Designing a minibinder against a probable nicotinate-nucleotide adenylyltransferase

The target is a probable nicotinate-nucleotide adenylyltransferase from the Microgenomates group.

Target sequence: MNITVFGGAFDPPHLGHLAVTRALLEQKLADEVWLLPVKIHAFEKNLSNEQHRLAMLELIHSPQTRIEVAELEQTGVNYTYKTLVALAAKHPEQTFSFVVGSDNLKQFHRWDEYEALIARFPFFIYPRAGYPLEPLYQNMRVIPHVQPVQVSSTQVRERVAAGTSISDLVHPLVERYIQDHTLYVGTAYIDKSSQRSR

Starting binder sequence: NLDERYRKLVAAMEEQEKKMQEADDEFGGGKHYDAAEFEELAKAYEALKKKYDEGKATPEDVAETERRLDDFAKKFDQ

A model of the two together, with the target as the first chain:
Amino acid sequence: MNITVFGGAFDPPHLGHLAVTRALLEQKLADEVWLLPVKIHAFEKNLSNEQHRLAMLELIHSPQTRIEVAELEQTGVNYTYKTLVALAAKHPEQTFSFVVGSDNLKQFHRWDEYEALIARFPFFIYPRAGYPLEPLYQNMRVIPHVQPVQVSSTQVRERVAAGTSISDLVHPLVERYIQDHTLYVGTAYIDKSSQRSR
Amino acid sequence: NLDERYRKLVAAMEEQEKKMQEADDEFGGGKHYDAAEFEELAKAYEALKKKYDEGKATPEDVAETERRLDDFAKKFDQ
Repeated sequence: MNITVFGGAFDPPHLGHLAVTRALLEQKLADEVWLLPVKIHAFEKNLSNEQHRLAMLELIHSPQTRIEVAELEQTGVNYTYKTLVALAAKHPEQTFSFVVGSDNLKQFHRWDEYEALIARFPFFIYPRAGYPLEPLYQNMRVIPHVQPVQVSSTQVRERVAAGTSISDLVHPLVERYIQDHTLYVGTAYIDKSSQRSR
Repeated sequence: NLDERYRKLVAAMEEQEKKMQEADDEFGGGKHYDAAEFEELAKAYEALKKKYDEGKATPEDVAETERRLDDFAKKFDQ
């Protein structure tokens, strides 16, 4: 099968993530999409955050998607090249590609082992609003016939902290989950630059 | 004094963490910085916080974490 790996924090998953997944599957660019949650780089560990991100991904995956936890189970920092090499070795009869948004293109040359990465694995590029479709390396293809994604997880978190609706940004099940677990209220509500602990 | 220097370092660490969180929202999840350098910074900061909370932190302890943060932040912003 042709598997496209979609890496991201998914903190939270939003309608832009669903749009990318749908485009890959509906255009038959991939047989399956594997959602690959990455470690969030923080100087303090938060195990409940990872559990919440996984739970939200479970709410929105489908028969043609899989949640791949390889990067959450690793020690240390995740690197895409090493992760894809390991997945390909574990699944030798599968063909792996990777999808990134156009927001990654300007800095792609700074990814660990980027030349080996792009030489070995095909990349799909999804347009994101405000980010040019350049540079394009060898082995990269722009996904045609799609609307650029404008939503971000940062935007969702900011709206929750401000008490404004996120219904237009996330799946209804994800919205309910965020509300039920009171996610993202404390981090943006408590602006450390404007608040003092007493 | 040491307390003021430490508080400025804490604020700078929090600012760097915010930049990394914003970068983590990029589609693709790729990393454009050195993993070993990040891990060493995190270890130095954790050790410093422990020493500071115990009243054992020295100016040299703070300076070590400051140097690692400065190096990391410069490469991150490139």

All structures and changes in binding described here are a computer model's predictions, not measurements.

What does Y33W do in the binder's loop? The starting design has no reliable placement on the target, so Y33 has no known partners. Predicted binding is about the same. The larger ring leaves the placement uncertain, and the starting design remains the incumbent, the best so far.

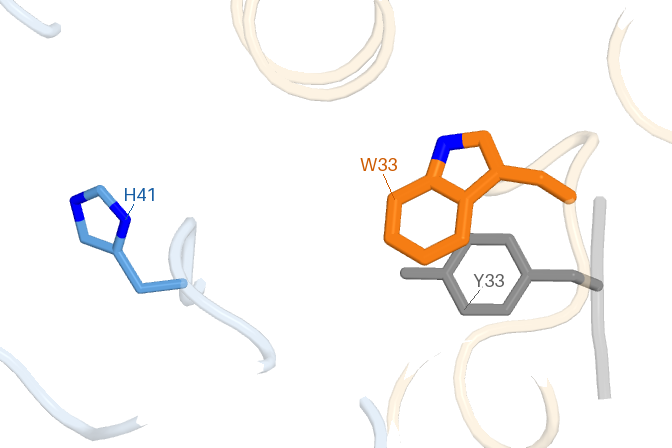
Y33W near target H41, with the old side chain gray, the new one orange and target residues blue. Throughout, dashed lines are the polar contacts of just the one model drawn; the description keeps to bonds found in a majority of the models.

How does E17D+L41A fare, shortening a side chain in each of the binder's first two helices? Neither original residue has contacts that can be trusted. The design is about as likely to bind as the incumbent, by the model. It still finds no settled position, and both substitutions are dropped.

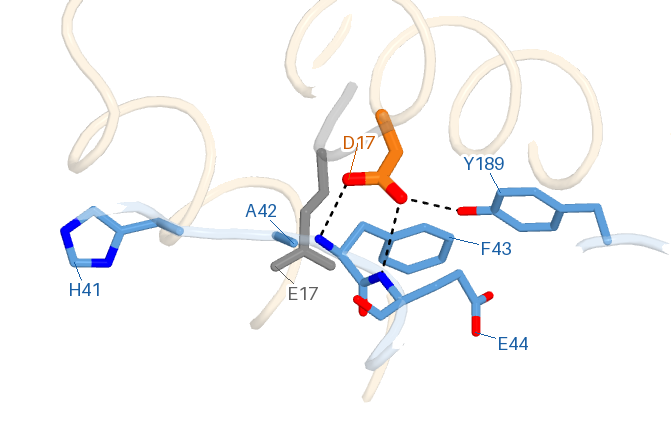
E17D beside target H41, A42, F43, E44 and Y189.

What about K31E+E46R, reversing charges in the loop and second helix, again with no known contacts to lose? This design is predicted to bind better and becomes the incumbent. It now has a definite placement. Binder E31 rests against target Y79 and W111 and hydrogen-bonds to T80 and to the backbone of T80 and D112. Binder R46 hydrogen-bonds to the backbone of target F43, despite the like charge of target K45 nearby. Either substitution, or both, could be responsible.

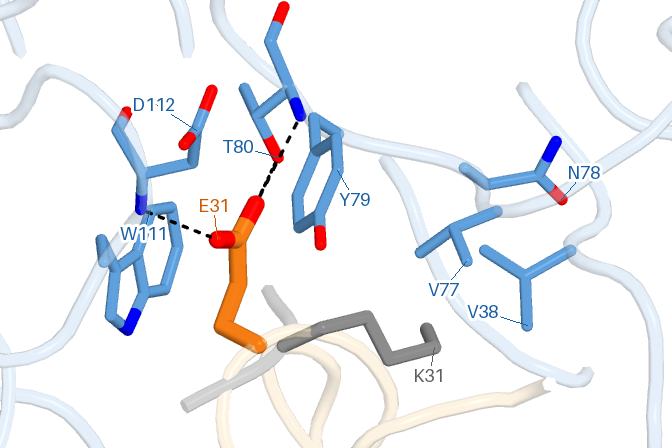
K31E among target Y79, T80, W111 and D112.

Does E22R+A42S change the picture? In the first helix, binder E22 lies against target T154 and near the similarly charged E158, while in the second, binder A42 touches target F43. Predicted binding hardly changes, and the incumbent stays. Both new residues keep those packing partners. Removing the charge repulsion brings no net gain in this pairing.

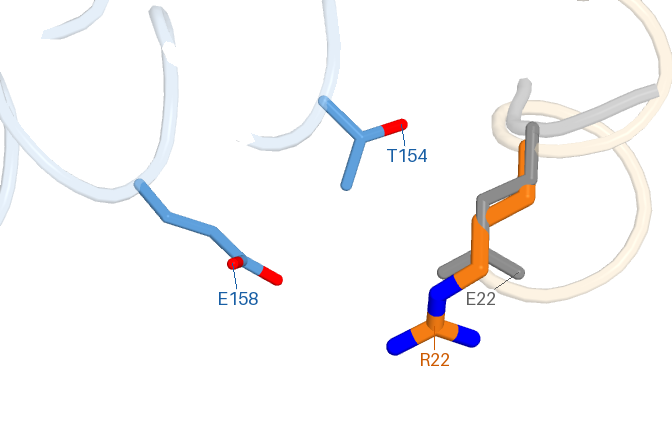
E22R next to target T154 and E158.

What happens with E17S? Binder E17 contacts target A42 and F43 and hydrogen-bonds to the F43 backbone. The model finds the design about as likely to bind, so it is set aside. Serine loses that bond but touches target F43 and Y189, while binder M13 and Q21 pick up contacts that may compensate.

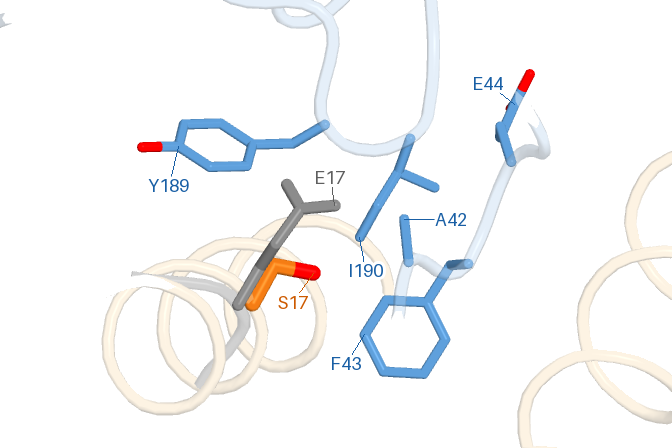
E17S with target A42, F43 and Y189.

How much does length matter in E31D? Binder E31 sits against target Y79 and W111 and hydrogen-bonds with T80 and D112. The result is a comparable predicted binder, and glutamate stays. Aspartate gives up the bond to the target's D112 backbone but keeps the other partners, suggesting that either acid suits this site.

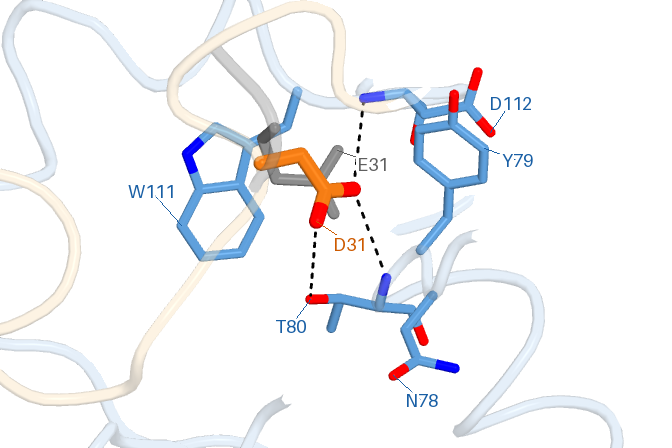
E31D beside target Y79, T80, W111 and D112.

What does the added hydroxyl of F27Y do? In the loop, binder F27 nestles against target G7, G8, V38, F98 and W111. The design is predicted to bind about as well, and is not kept. Tyrosine retains target F98 and W111 and hydrogen-bonds to T80, perhaps making up for the packing it loses.

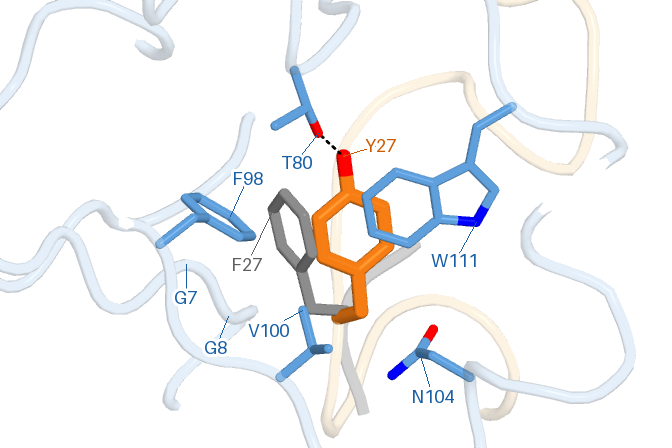
F27Y among target G7, G8, T80, F98 and W111.

And E26S, one position earlier? Binder E26 forms a salt bridge with target R128 and a backbone hydrogen bond to N104, but presses against the negatively charged D103. This design is a far better predicted binder and takes over as the incumbent. Serine only grazes the target, yet neighboring binder F27 gains contacts with target F6, H14 and G16. A small neutral residue probably relieves the repulsion and lets the loop reseat its ring, which appears to be worth more than the salt bridge.

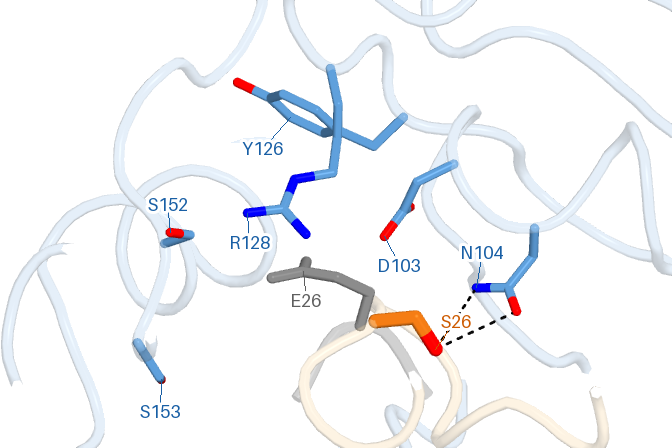
E26S near target D103, N104 and R128.

What follows from E14Q, which removes a charge from the first helix? Binder E14 leans on target I190. Predicted binding stays about level, so the incumbent holds. Glutamine keeps that contact and adds target A188, suggesting that the charge matters little here.

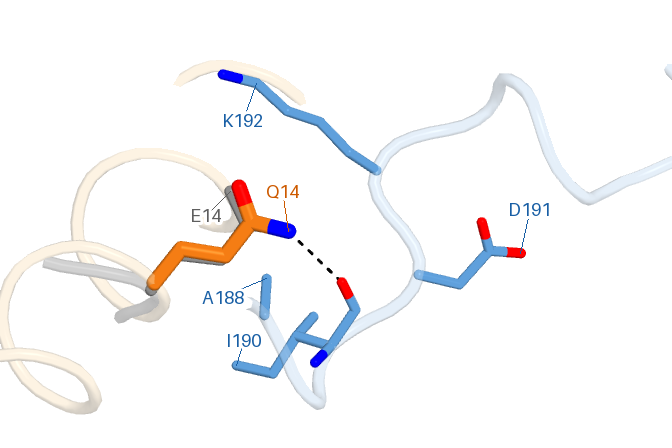
E14Q beside target A188 and I190.

How does F27R compare? Binder F27 now fills a pocket lined by target F6, H14, G16, H17, V20, G101, R128 and V149, and its backbone bonds to G101, D103 and N104. The design is predicted to bind worse and is discarded. The binder shifts, and arginine lies against target G7, F98 and W111, with a salt bridge to E71 and a hydrogen bond to T80. These polar links apparently cannot replace a well-enclosed aromatic ring.

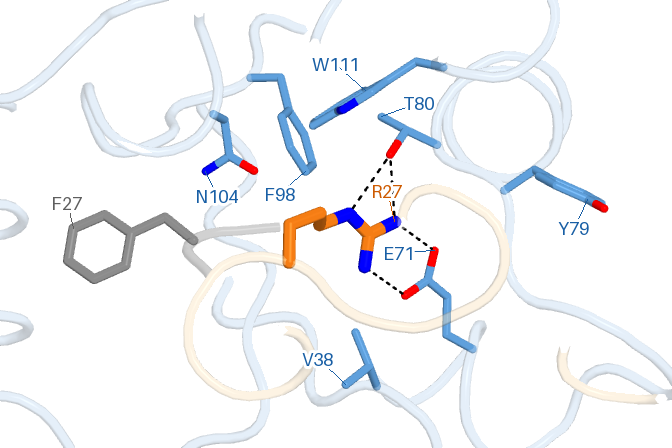
F27R with target E71, T80, F98 and W111, the old binder overlaid on the new pose.

What does F38I do in the second helix? Binder F38 covers target H41, A42 and F43. By the model, the design is less likely to bind, so phenylalanine stays. Isoleucine loses target A42, although binder Q16 and M20 gain contact with target F43. A broad, flat ring probably fits this surface better than a branched chain.

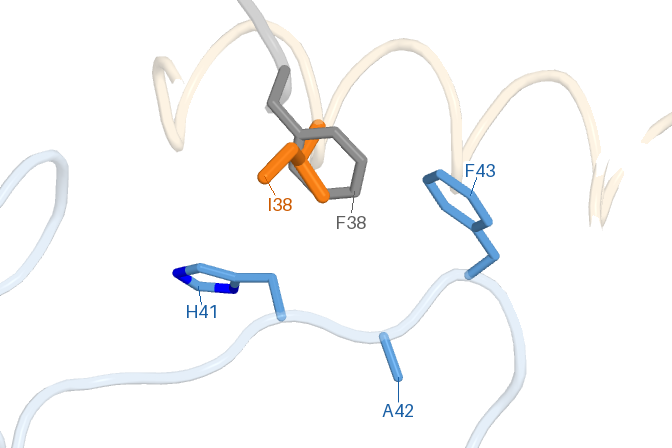
F38I against target H41, A42 and F43.

How does G28Y+Y45D turn out? In the loop, binder G28 makes a backbone hydrogen bond with target G7, and in the second helix, binder Y45 rests on target F43 and I190. This is a poorer predicted binder, and neither substitution is kept. The binder moves. Its Y28 bonds to the backbone of target G7 and G8 and touches V38, but its D45 has no lasting partner, and its M13 and E17 lose interactions with target F43. Added loop bulk, the missing ring at 45, or both may be to blame.

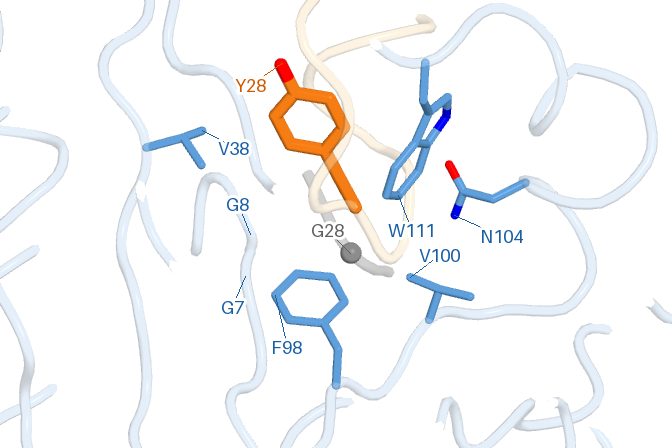
G28Y near target G7, G8 and V38.

What if the pairing is G28Y+K49N? Binder G28 has its bond to target G7, while K49, in the second helix, only brushes target E44. The design is predicted to bind far worse and is dropped. In a shifted pose, binder Y28 scarcely reaches target N104 and W111, N49 makes no stable contact, and F27 loses target H14, G16 and V20. Tyrosine disturbing the loop is a plausible cause, though it is never tested alone.

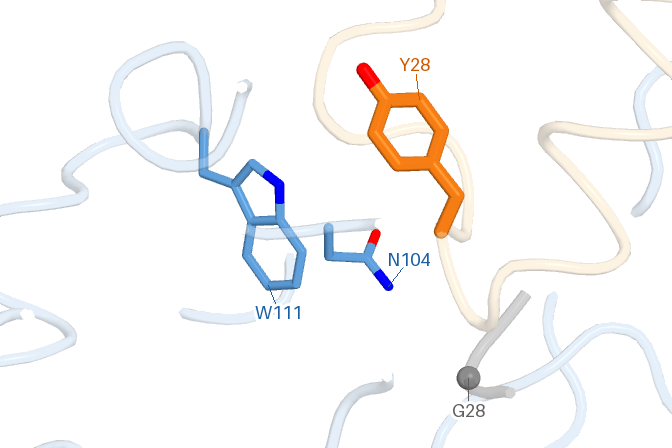
G28Y near target N104 and W111, the old binder overlaid on the new pose.

Where does E17Q+D61E lead? Binder E17 touches target A42, F43 and Y189 and hydrogen-bonds to the F43 backbone, whereas D61, in the third helix, has no consistent target contact. The model rates this design far more likely to bind, making it the incumbent. Binder Q17 keeps those interactions and adds a bond to the backbone of target H41, while E61 stays off the interface. Elsewhere, binder D3 pairs with target R196, binder M13 reaches target I190, and binder E14 bonds to the backbone of target Y189. Glutamine can both donate and accept hydrogen bonds, with more reach than serine, which may explain the gain. Its effect cannot be separated from that of D61E, however.

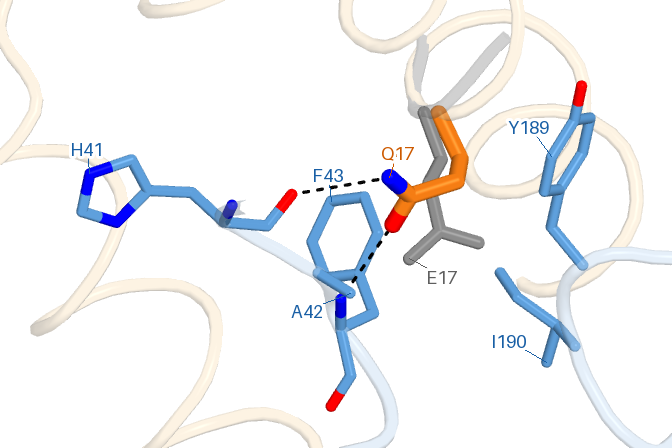
E17Q beside target H41, A42, F43 and Y189.

What comes of G28H+F38L? Binder G28 bonds to the backbone of target G7, and binder F38 spans target H41, A42 and F43. A much poorer predicted binder results, leaving the incumbent in place. Histidine contacts target G7, V38, F98 and W111 and hydrogen-bonds to E71, but binder F27 loses target F6, H14 and G16. Leucine, like isoleucine, misses target A42. Both substitutions may contribute, and a large residue at 28 again accompanies a disturbed F27.

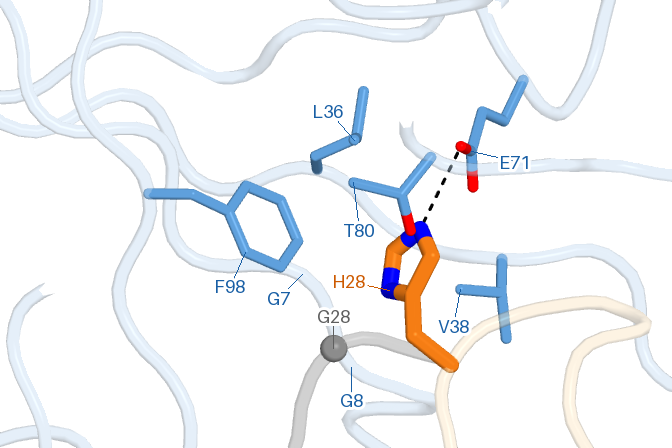
G28H among target G7, V38, E71 and F98.

How does D24E+A36E fare? At the end of the first helix, binder D24 lightly touches target A9, I40 and H41, and in the second, binder A36 just reaches target V77. The design is far less likely to bind, by the model, and is set aside. Binder E24 and E36 form salt bridges with target R157 and K39, respectively, but E24 also crowds the negatively charged target D11. The pose changes, costing binder M13 and E14 some contacts. Repulsion and displacement may outweigh the new bridges, though neither substitution is isolated.

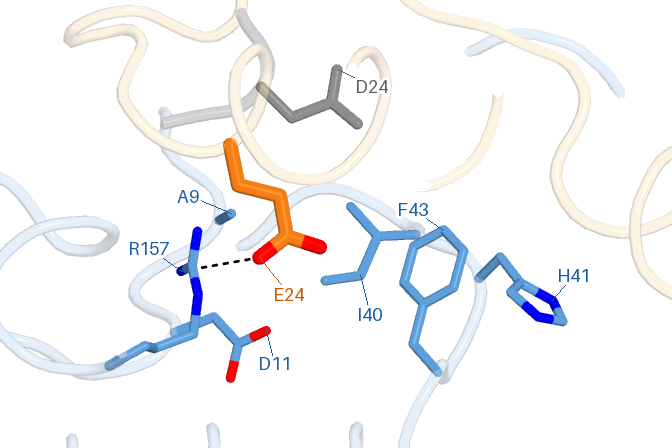
D24E near target A9, D11, I40 and R157.

What does the extra bulk of A42I do? Binder A42 sits against target F43. The design is predicted to bind much worse, so alanine stays. Isoleucine holds no steady contact, binder M13 also loses target F43, and the bridge from binder D3 to target R196 disappears. Since serine is tolerated here alongside E22R, the site probably has room only for a small side chain.

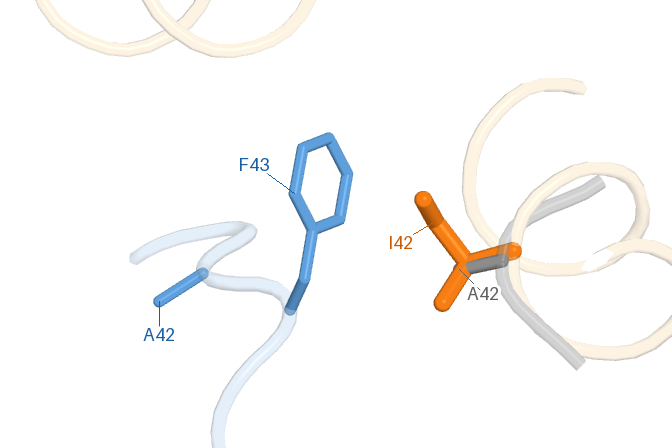
A42I beside target A42 and F43.

The best design overall carries E17Q+E26S+K31E+E46R+D61E. It is predicted to bind far better than the start and has a confidently modelled interface.

Final binder sequence: NLDERYRKLVAAMEEQQKKMQEADDSFGGGEHYDAAEFEELAKAYRALKKKYDEGKATPEEVAETERRLDDFAKKFDQ

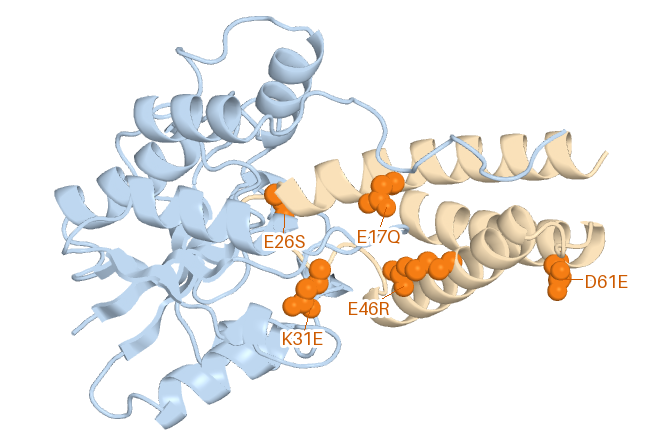
The final complex, with the target pale blue, the binder pale orange and side chains that differ from the start as orange spheres.

The predictions favor a binder that seats its loop in the target's pocket. That means phenylalanine at binder 27, against target F6, H14, V20 and their neighbors, a small neutral residue at 26 near target D103, and probably glycine at 28, bonded to target G7. An acid at binder 31 suits the hydrogen-bond donors around target T80.

On the helices, the predictions favor surrounding target H41, A42 and F43 with an aromatic ring at binder 38 and a small residue at 42. Binder Q17, Y45 and R46 also engage this patch, though their individual contributions are less certain. Salt bridges from binder D3, D25 and E39 to target R196, R157 and K45, respectively, extend the modelled interface but are not tested directly.

The model disfavors arginine at binder 27, branched aliphatic residues at 38 or 42, and probably bulk at 28. It also argues for caution with acids close to target D103 or D11, and with any new salt bridge that comes at the cost of dislodging the binder's existing packing.